# Editing a Nanobody Against a Plant Telomere Maintenance Protein

A glutamine on one of the target's helices lies at the heart of this site, where the starting nanobody surrounds it with nonpolar side chains and hydrogen bonds. The target is a telomere-length maintenance and DNA damage repair domain-containing protein from Pentapetalae, possibly just one domain of it.

Target sequence: MVTSRDVQEIVSKLSSDKAKTREEGIKFLNTWLEGERSIGFCKYLGKKTAELKPDEIPHSETWPFFTNLLIQCASLEISSSSKRRLPKLICAKSLRIVVQHAEDDKFSGKRLPLLAVVKNLFNHICEVLHNDNVPSFQLEYGIILRHLLTVRDYRFQMKRRTYCSESMISTNNL

Starting nanobody: QVQLQESGGGLVQPGGSLRLSCAASGTLGDFGMLGWYRQAPGKERELVASILRTGIAIYAESVEGRFTISRDNVKNTLYLQMNSLKPEDTAMYYCRDVSSVSWGQGTQVTVSS

In silico complex, binder last:
């Protein structure tokens, strides 16, 4: 069963100012997302997000915070001059899994925190797909992009970006 | 819509320090992810530090321990304190709200050998 301590440990590693500690956190998160704890982890974040008050800033155990932190980590790993592909792929995979579970319809009426995260996520995806042709990145980020484009409230926010052409979006939707 | 203006660049000796500033004209979003990027001649633009509205700051491995990103939400300003500068840090530095697609003019940092 996923606990508050489990989530806080992952968040602590991902929010470290030390790149090696963040890499350790990303690898640890991957072992969870590849195992039986994936569903429990995502349900925990969903439950905490549903408990947010309309004007409350999302805290570290919620979908908006956790997704935004993952985007922050992934942006550093992808834009770094490092050629280590494994941490980059794990970040992309983690984002896909987190976002897929965040598409639960019970969040559709509480979109303000999710909208800001969706803008960050869209920019990140477009920058990666524009600048990096690794097929496994294209698969993971293409799946996220398809989910974002099929949710009506998010689709309007995404159509204005020069980084993502219609042909690129079609290719990534498989 | 937020306009961002970079300042504080200059010429400095190896081992020296600089503090970059990024003034915002407008309201930053509640989930704003702010970052400092740099682009050296002939290289791709790279993110070197980012900070969430919550204050969580993380750094590229190449600058960890030497650079500190911070934000002042009252003054609507982002800072990058750069210590122990190396010739490899020579680049045009840009600040950016991750939810924005536009880039500023940047501020040049030159660490002369």
């Amino acid at each position: 069963m996923v606990t508050s301590r489990d989530v806080q440990e992952i968040v602590s590693k991902l929010s470290s100012d030390k790149a090696k500690t963040r890499e350790e956190g990303i690898k640890f998160l991957n072992t969870w997302l590849e195992g039986e704890r994936s569903i429990g982890f995502c349900k925990y974040l969903g439950k905490k997000t549903a408990e947010l008050k309309p004007d409350e800033i999302p805290h570290s155990e919620t979908w908006p915070f956790f997704t935004n932190l993952l985007i922050q980590c992934a942006s550093l790993e992808i834009s770094s001059s490092s050629k280590r592909r494994l941490p980059k792929l794990i970040c992309a995979k983690s984002l896909r899994i987190v976002v897929q579970h965040a598409e639960d319809d019970k969040f559709s009426g509480k979109r303000l925190p999710l909208l800001a995260v969706v803008k960050n996520l869209f920019n990140h995806i477009c920058e990666v797909l524009h600048n990096d042709n690794v097929p496994s990145f294209q698969l993971e980020y293409g799946i996220i992009l398809r989910h974002l484009l099929t949710v009506r409230d998010y689709r309007f926010q995404m159509k204005r970006r020069t980084y993502c052409s219609e042909s690129m979006i079609s290719t990534n939707n498989l | 819509q937020v306009q961002l203006q970079e300042s504080g660049g200059g010429l400095v000796q190896p081992g020296g320090s600089l503090r970059l500033s990024c003034a915002a004209s407008g309201t930053l979003g509640d989930f704003g992810m702010l970052g400092w990027y740099r682009q050296a001649p002939g290289k791709e633009r790279e993110l070197v530090a980012s900070i969430l509205r919550t204050g969580i700051a993380i750094y590229a491995e190449s600058v960890e321990g030497r650079f500190t990103i911070s934000r002042d939400n009252v003054k609507n300003t982002l800072y990058l304190q750069m210590n122990s500068l190396k010739p490899e840090d020579t680049a045009m530095y840009y600040c950016r709200d991750v939810s924005s697609v536009s880039w500023g003019q940047g501020t040049q940092v030159t660490v002369s050998s």

Numbering runs sequentially along each chain, without an antibody scheme. The glutamine is target Q72, approached mainly by CDR2, the second of the binder's three recognition loops. CDR1 lies near target N68, and CDR3 meets target K119, N123 and E127. All structures and binding outcomes here come from computation rather than experiment. Each candidate is made from the best design so far, called the parent sequence, and every edit is in the binder.

## 1. I56M and Y59F

Both edits fall in CDR2. I56 rests against target S15 and F65, with a backbone hydrogen bond to Q72. Y59 touches target D17, and its backbone bonds to R22.

The candidate scores far below the parent sequence and has no reliably modelled placement. Flexible methionine may fit less neatly than branched isoleucine, though the loss of the tyrosine hydroxyl could also matter.

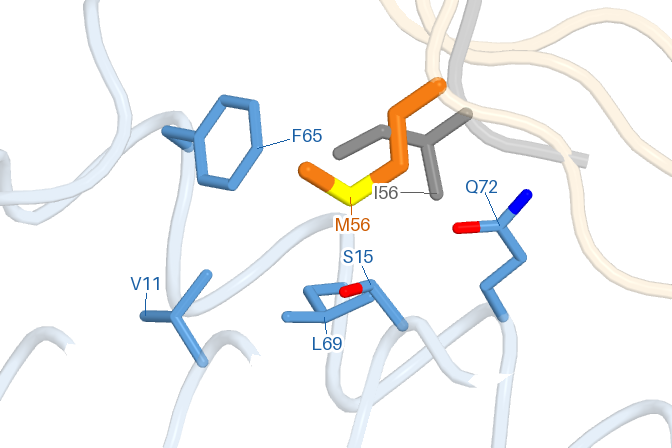
I56M is shown with the old side chain in gray, the new one in orange, and target residues including S15, F65 and Q72 in blue. Only one of the repeated predictions is pictured each time, with dashes for its possible hydrogen bonds; some don't hold up in repeat predictions, and the text doesn't count them.

## 2. I56D and S100T

Aspartate replaces the isoleucine beside target S15 and F65, while threonine replaces S100, a CDR3 residue that only grazes target N123.

The pair is predicted to be very damaging, and its contacts cannot be assigned. A plausible cause is the cost of stripping water from a charged carboxylate next to the nonpolar ring of target F65.

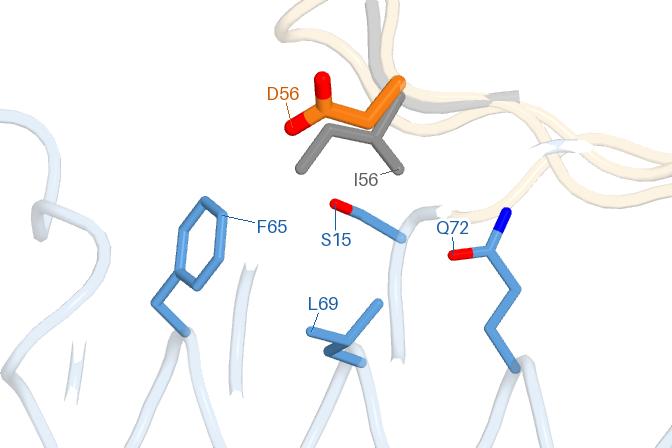
I56D is laid onto the parent's pose beside target S15, F65, L69 and Q72.

## 3. I56A and V98E

I56A trims the side chain that meets target S15 and F65. V98E puts a charge in CDR3, where valine's backbone bonds to target N123.

This candidate ranks far lower, with no dependable model of the complex. Alanine may leave target F65 uncovered, but that effect cannot be separated from the new glutamate's.

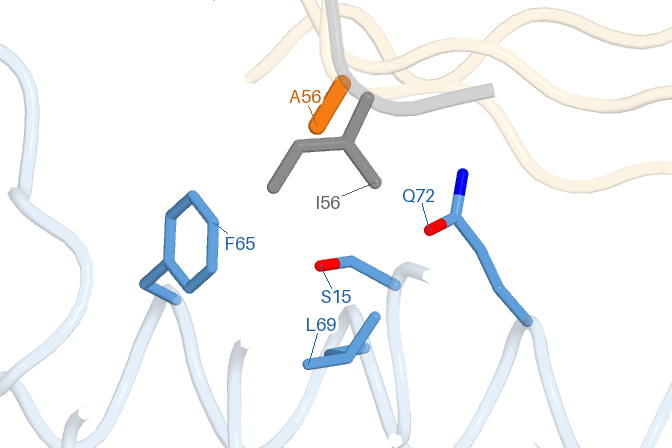
I56A appears with target S15, F65, L69 and Q72.

## 4. S50Y and I58R

These CDR2 edits enlarge residues at the centre of the site. S50 hydrogen-bonds to target Q72, and I58 nestles among target S15, R22, Q72, C73 and L76.

The result scores far below the parent sequence, and its position on the target is uncertain. Tyrosine probably cannot reproduce serine's close hydrogen bond, while arginine would bring positive charge near target R22.

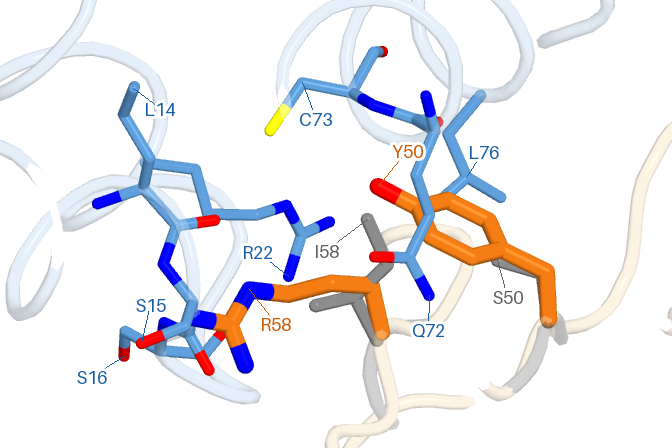
S50Y and I58R are overlaid on the parent's pose near target R22, Q72, C73 and L76.

## 5. I56V, I58K and S99N

I56 shortens beside target S15 and F65, and I58 becomes lysine near target R22 and L76. Asparagine replaces S99, which touches target K119 and bonds through its backbone to N123.

Together the edits are predicted to be harmful. No trustworthy arrangement emerges. Repulsion between lysine and target R22 is a reasonable suspect, although any of the edits could contribute.

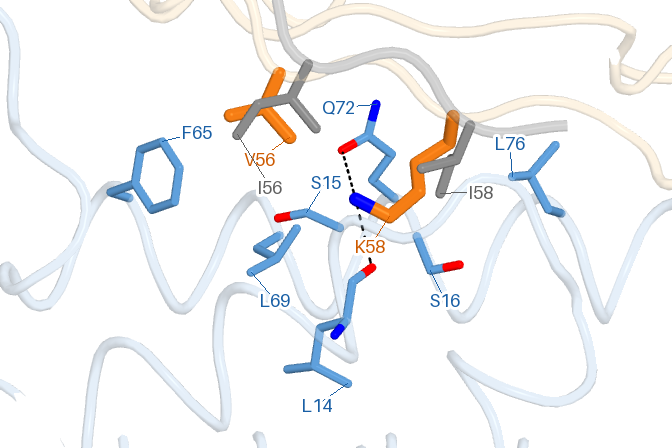
I56V and I58K are drawn among target S15, F65, Q72 and L76.

## 6. F31H and V98A

In CDR1, F31 lies against target P58, P64, P113 and A116, with backbone bonds to N68 and N120. It becomes histidine, while V98, bonded to target N123, shrinks to alanine.

The candidate ranks much lower and cannot be placed with confidence. Proline rings often pair well with phenylalanine, so the smaller, more polar histidine may suit this patch poorly. Alanine removes further nonpolar surface.

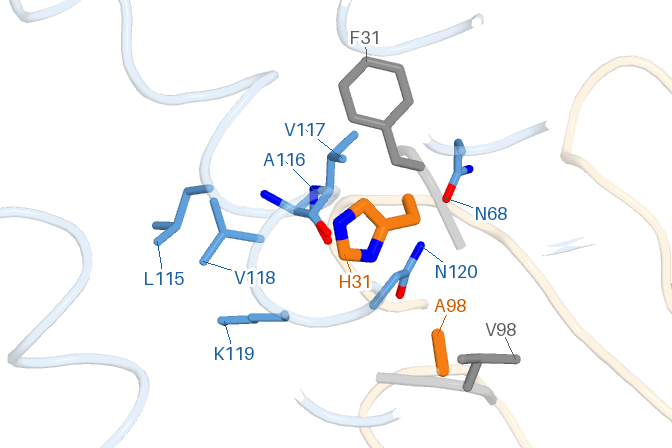
F31H and V98A are laid onto the parent's pose near target N68, A116, K119 and N120.

## 7. F31V and V98S

Valine now replaces the ring beside the target's prolines, and serine replaces the valine whose backbone meets target N123.

These edits are predicted to be strongly damaging, leaving the interface unresolved. Nonpolar character alone may be insufficient at binder position 31, though the small side chain at 98 offers a competing explanation.

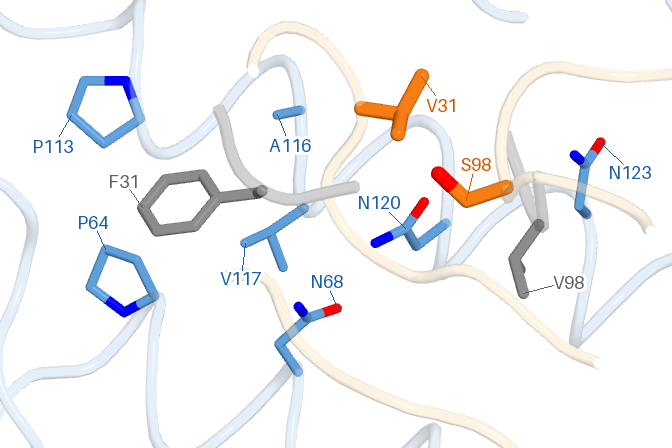
F31V and V98S are superimposed on the parent's pose with target P64, P113, N120 and N123.

## 8. I58V and V98G

I58, seated among target R22, Q72 and L76, loses a carbon. V98, backbone-bonded to target N123, loses its side chain altogether.

The pair scores far below the parent sequence and yields no credible bound model. Valine may underfill the central pocket, and glycine may loosen CDR3, since even a backbone hydrogen bond depends on a loop holding its shape.

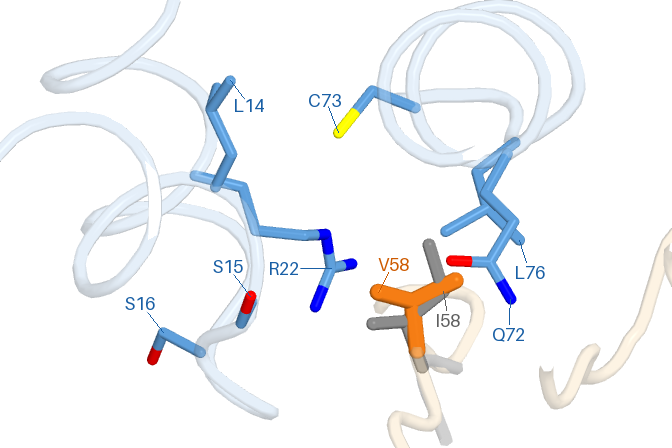
I58V is shown among target S15, R22, Q72, C73 and L76.

## 9. I58Y and S100N

Tyrosine takes the place of I58 between target R22 and L76. S100, in glancing contact with target N123, becomes asparagine.

The combination ranks far lower, and its new contacts are unknown. A rigid aromatic ring may be too bulky for the pocket. The starting design remains the parent sequence.

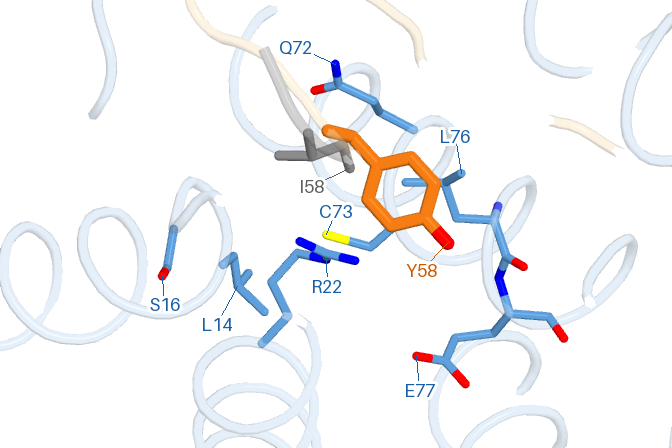
I58Y is laid onto the parent's pose beside target L14, R22, Q72 and L76.

## 10. M33L and V98F

M33 in CDR1 touches target N68, I71 and Q72 and becomes leucine. V98, with its backbone bond to target N123, becomes phenylalanine.

The candidate scores above the parent sequence, and both edits are carried forward. L33 retains target I71 and Q72, while F98 keeps the backbone bond and also leans against target N120. Elsewhere, binder L52 gains target F65, and binder S99 gains a backbone bond to target N120. Binder F31 exchanges target A116 for I57, and binder E64 loses its bond to target A19.

The larger ring may fill space that valine leaves open, but leucine could share the credit by helping the loops settle.

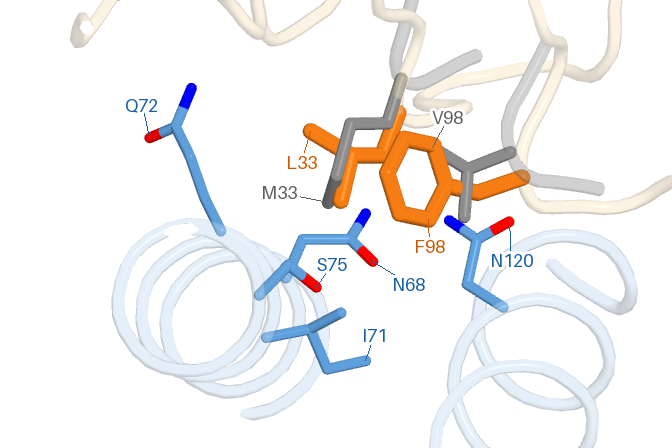
M33L and V98F appear with target N68, I71, Q72, S75 and N120.

## 11. F31I and F98I

Both phenylalanines become isoleucine. In the parent sequence, F31 touches target I57 and P58 and has a backbone bond to N68. F98 meets target N120 and N123.

The exchange is predicted to be harmful. I31 makes no lasting contact, and I98 only brushes target S75 and E127. Binder S99 touches target N120 but loses its hydrogen bond there, while binder E64 regains its bond to target A19. Because isoleucine is also hydrophobic, reach or flat shape probably matters at one or both positions.

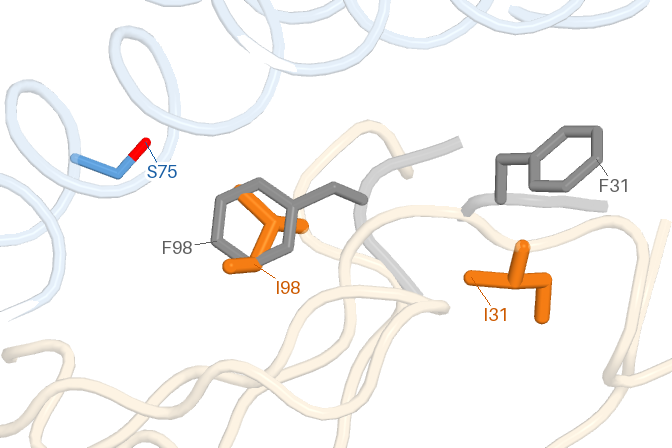
F31I and F98I are shown with target S75, with the old binder laid onto the new pose.

## 12. I56V and I58L

I56, beside target S15 and F65, shortens to valine. I58, among target S15, R22, Q72, C73 and L76, becomes its isomer leucine.

This candidate ranks higher and becomes the parent sequence. V56 preserves isoleucine's contacts, and L58 keeps all but target C73. Binder F31 loses target I57, and binder Y59 loses target D17, so the contacts do not explain the gain. Valine's presence here does suggest that candidate 5 suffers mainly from its other edits.

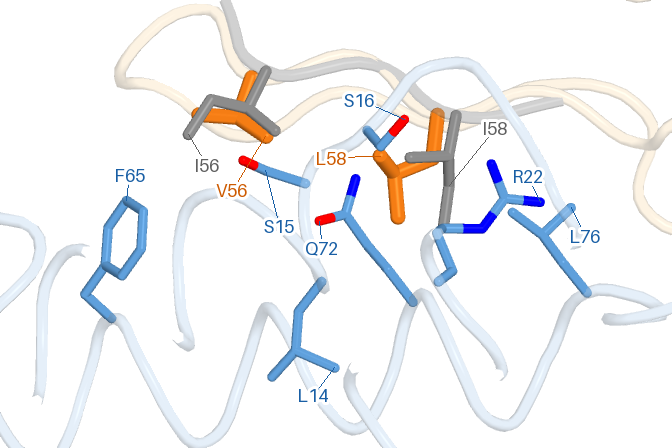
I56V and I58L are drawn with target S15, R22, F65, Q72 and L76.

## 13. F31I and L58F

F31, now against target P58 and A116, gives up its ring. L58, among target S15, R22, Q72 and L76, acquires one.

The result scores far below the parent sequence, without a convincing placement. Crowding at 58 would agree with the tyrosine candidate, but F31I also appears in an earlier loss, so both edits are suspect.

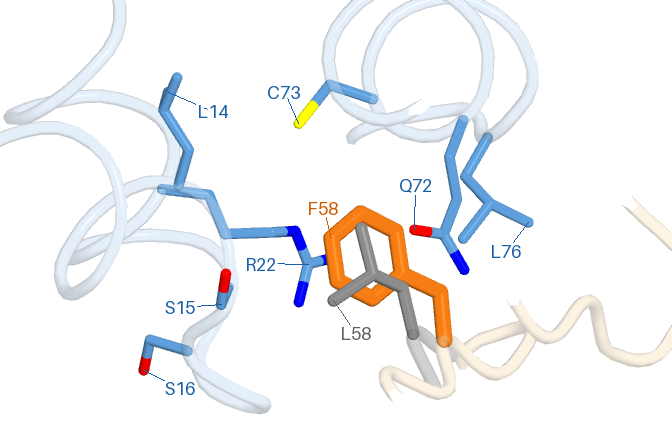
L58F is shown amid target S15, R22, Q72, C73 and L76.

## 14. G32E, L34M and L58Q

In CDR1, G32 skims target N120, and L34 has no persistent target contact. L58Q puts a neutral amide where leucine meets target S15, R22, Q72 and L76.

The set is predicted to be advantageous, and all three edits are kept. Q58 hydrogen-bonds to the backbone of target L14 and lies against R22, Q72 and C73. E32 only grazes target N68 and N120, and M34 still lacks a steady contact. Binder L28 and L47 gain backbone bonds to target K119 and S79, respectively. Meanwhile, binder V56 loses target F65, binder F98 loses target I71, and binder Y59 loses its bond to target R22.

Glutamine may satisfy a polar backbone group that leucine cannot, although the CDR1 edits could act indirectly through loop shape.

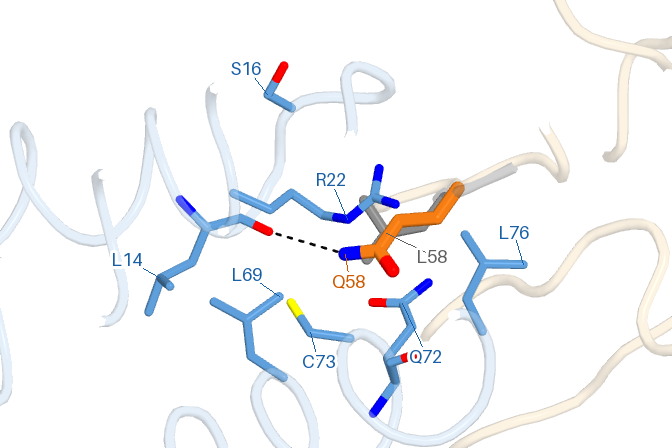
L58Q appears with target L14, R22, Q72 and C73.

## 15. E32N and Q58L

E32, lightly touching target N68 and N120, becomes asparagine. Q58, bonded to the backbone of target L14, returns to leucine.

The candidate ranks lower, so neither edit is kept. N32 makes the same faint contacts as glutamate. L58 sits against target S15, R22, Q72, C73 and L76, and binder Y59 recovers its bond to target R22, but the bond to L14 is gone. This supports a role for glutamine, without excluding one for the charge at 32.

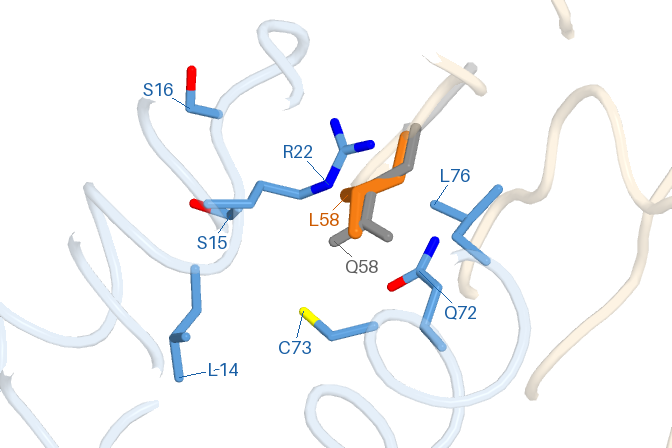
Q58L is drawn among target L14, S15, R22, Q72 and L76.

## What this target wants from a binder

The best design is candidate 14, which carries G32E, M33L, L34M, I56V, I58Q and V98F. It ranks far higher than the start, and its interface is confidently predicted.

Final sequence: QVQLQESGGGLVQPGGSLRLSCAASGTLGDFELMGWYRQAPGKERELVASILRTGVAQYAESVEGRFTISRDNVKNTLYLQMNSLKPEDTAMYYCRDFSSVSWGQGTQVTVSS

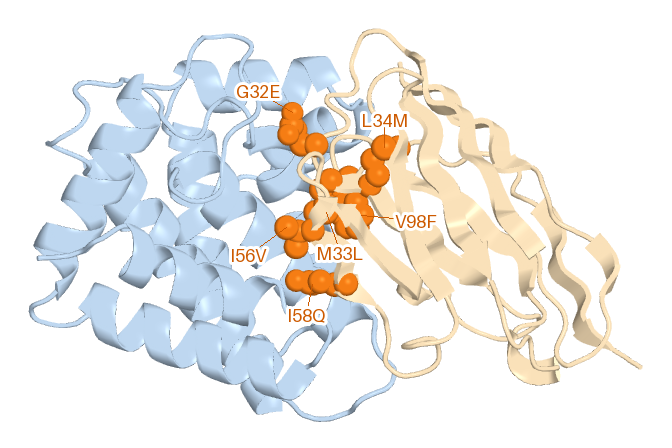
The final complex shows the target in pale blue and the binder in pale orange, with side chains that differ from the start as orange spheres.

The predictions favor a binder that encloses target Q72, here with L33, S50, L52, V56 and Q58. Position 56 does best with a branched nonpolar side chain, valine or isoleucine. Position 58 does best with a medium-sized, uncharged one, and glutamine adds a bond to the target's backbone. In CDR3, the favored design has phenylalanine at 98, backbone bonds from F98 and S99 to target N123, and a salt bridge from R96 to target E127. The framework contributes too, with L47 against target S75 and L76, and E64 paired with target K18.

The predictions disfavor candidates with methionine, aspartate or alanine at 56, with positive charge, aromatic rings or valine at 58, with tyrosine at 50, or with glutamate or very small residues at 98. They also favor keeping binder F31: it is not among the main final contacts, yet every candidate replacing it ranks lower. Since no edit is tested alone, these preferences are inferences from combinations.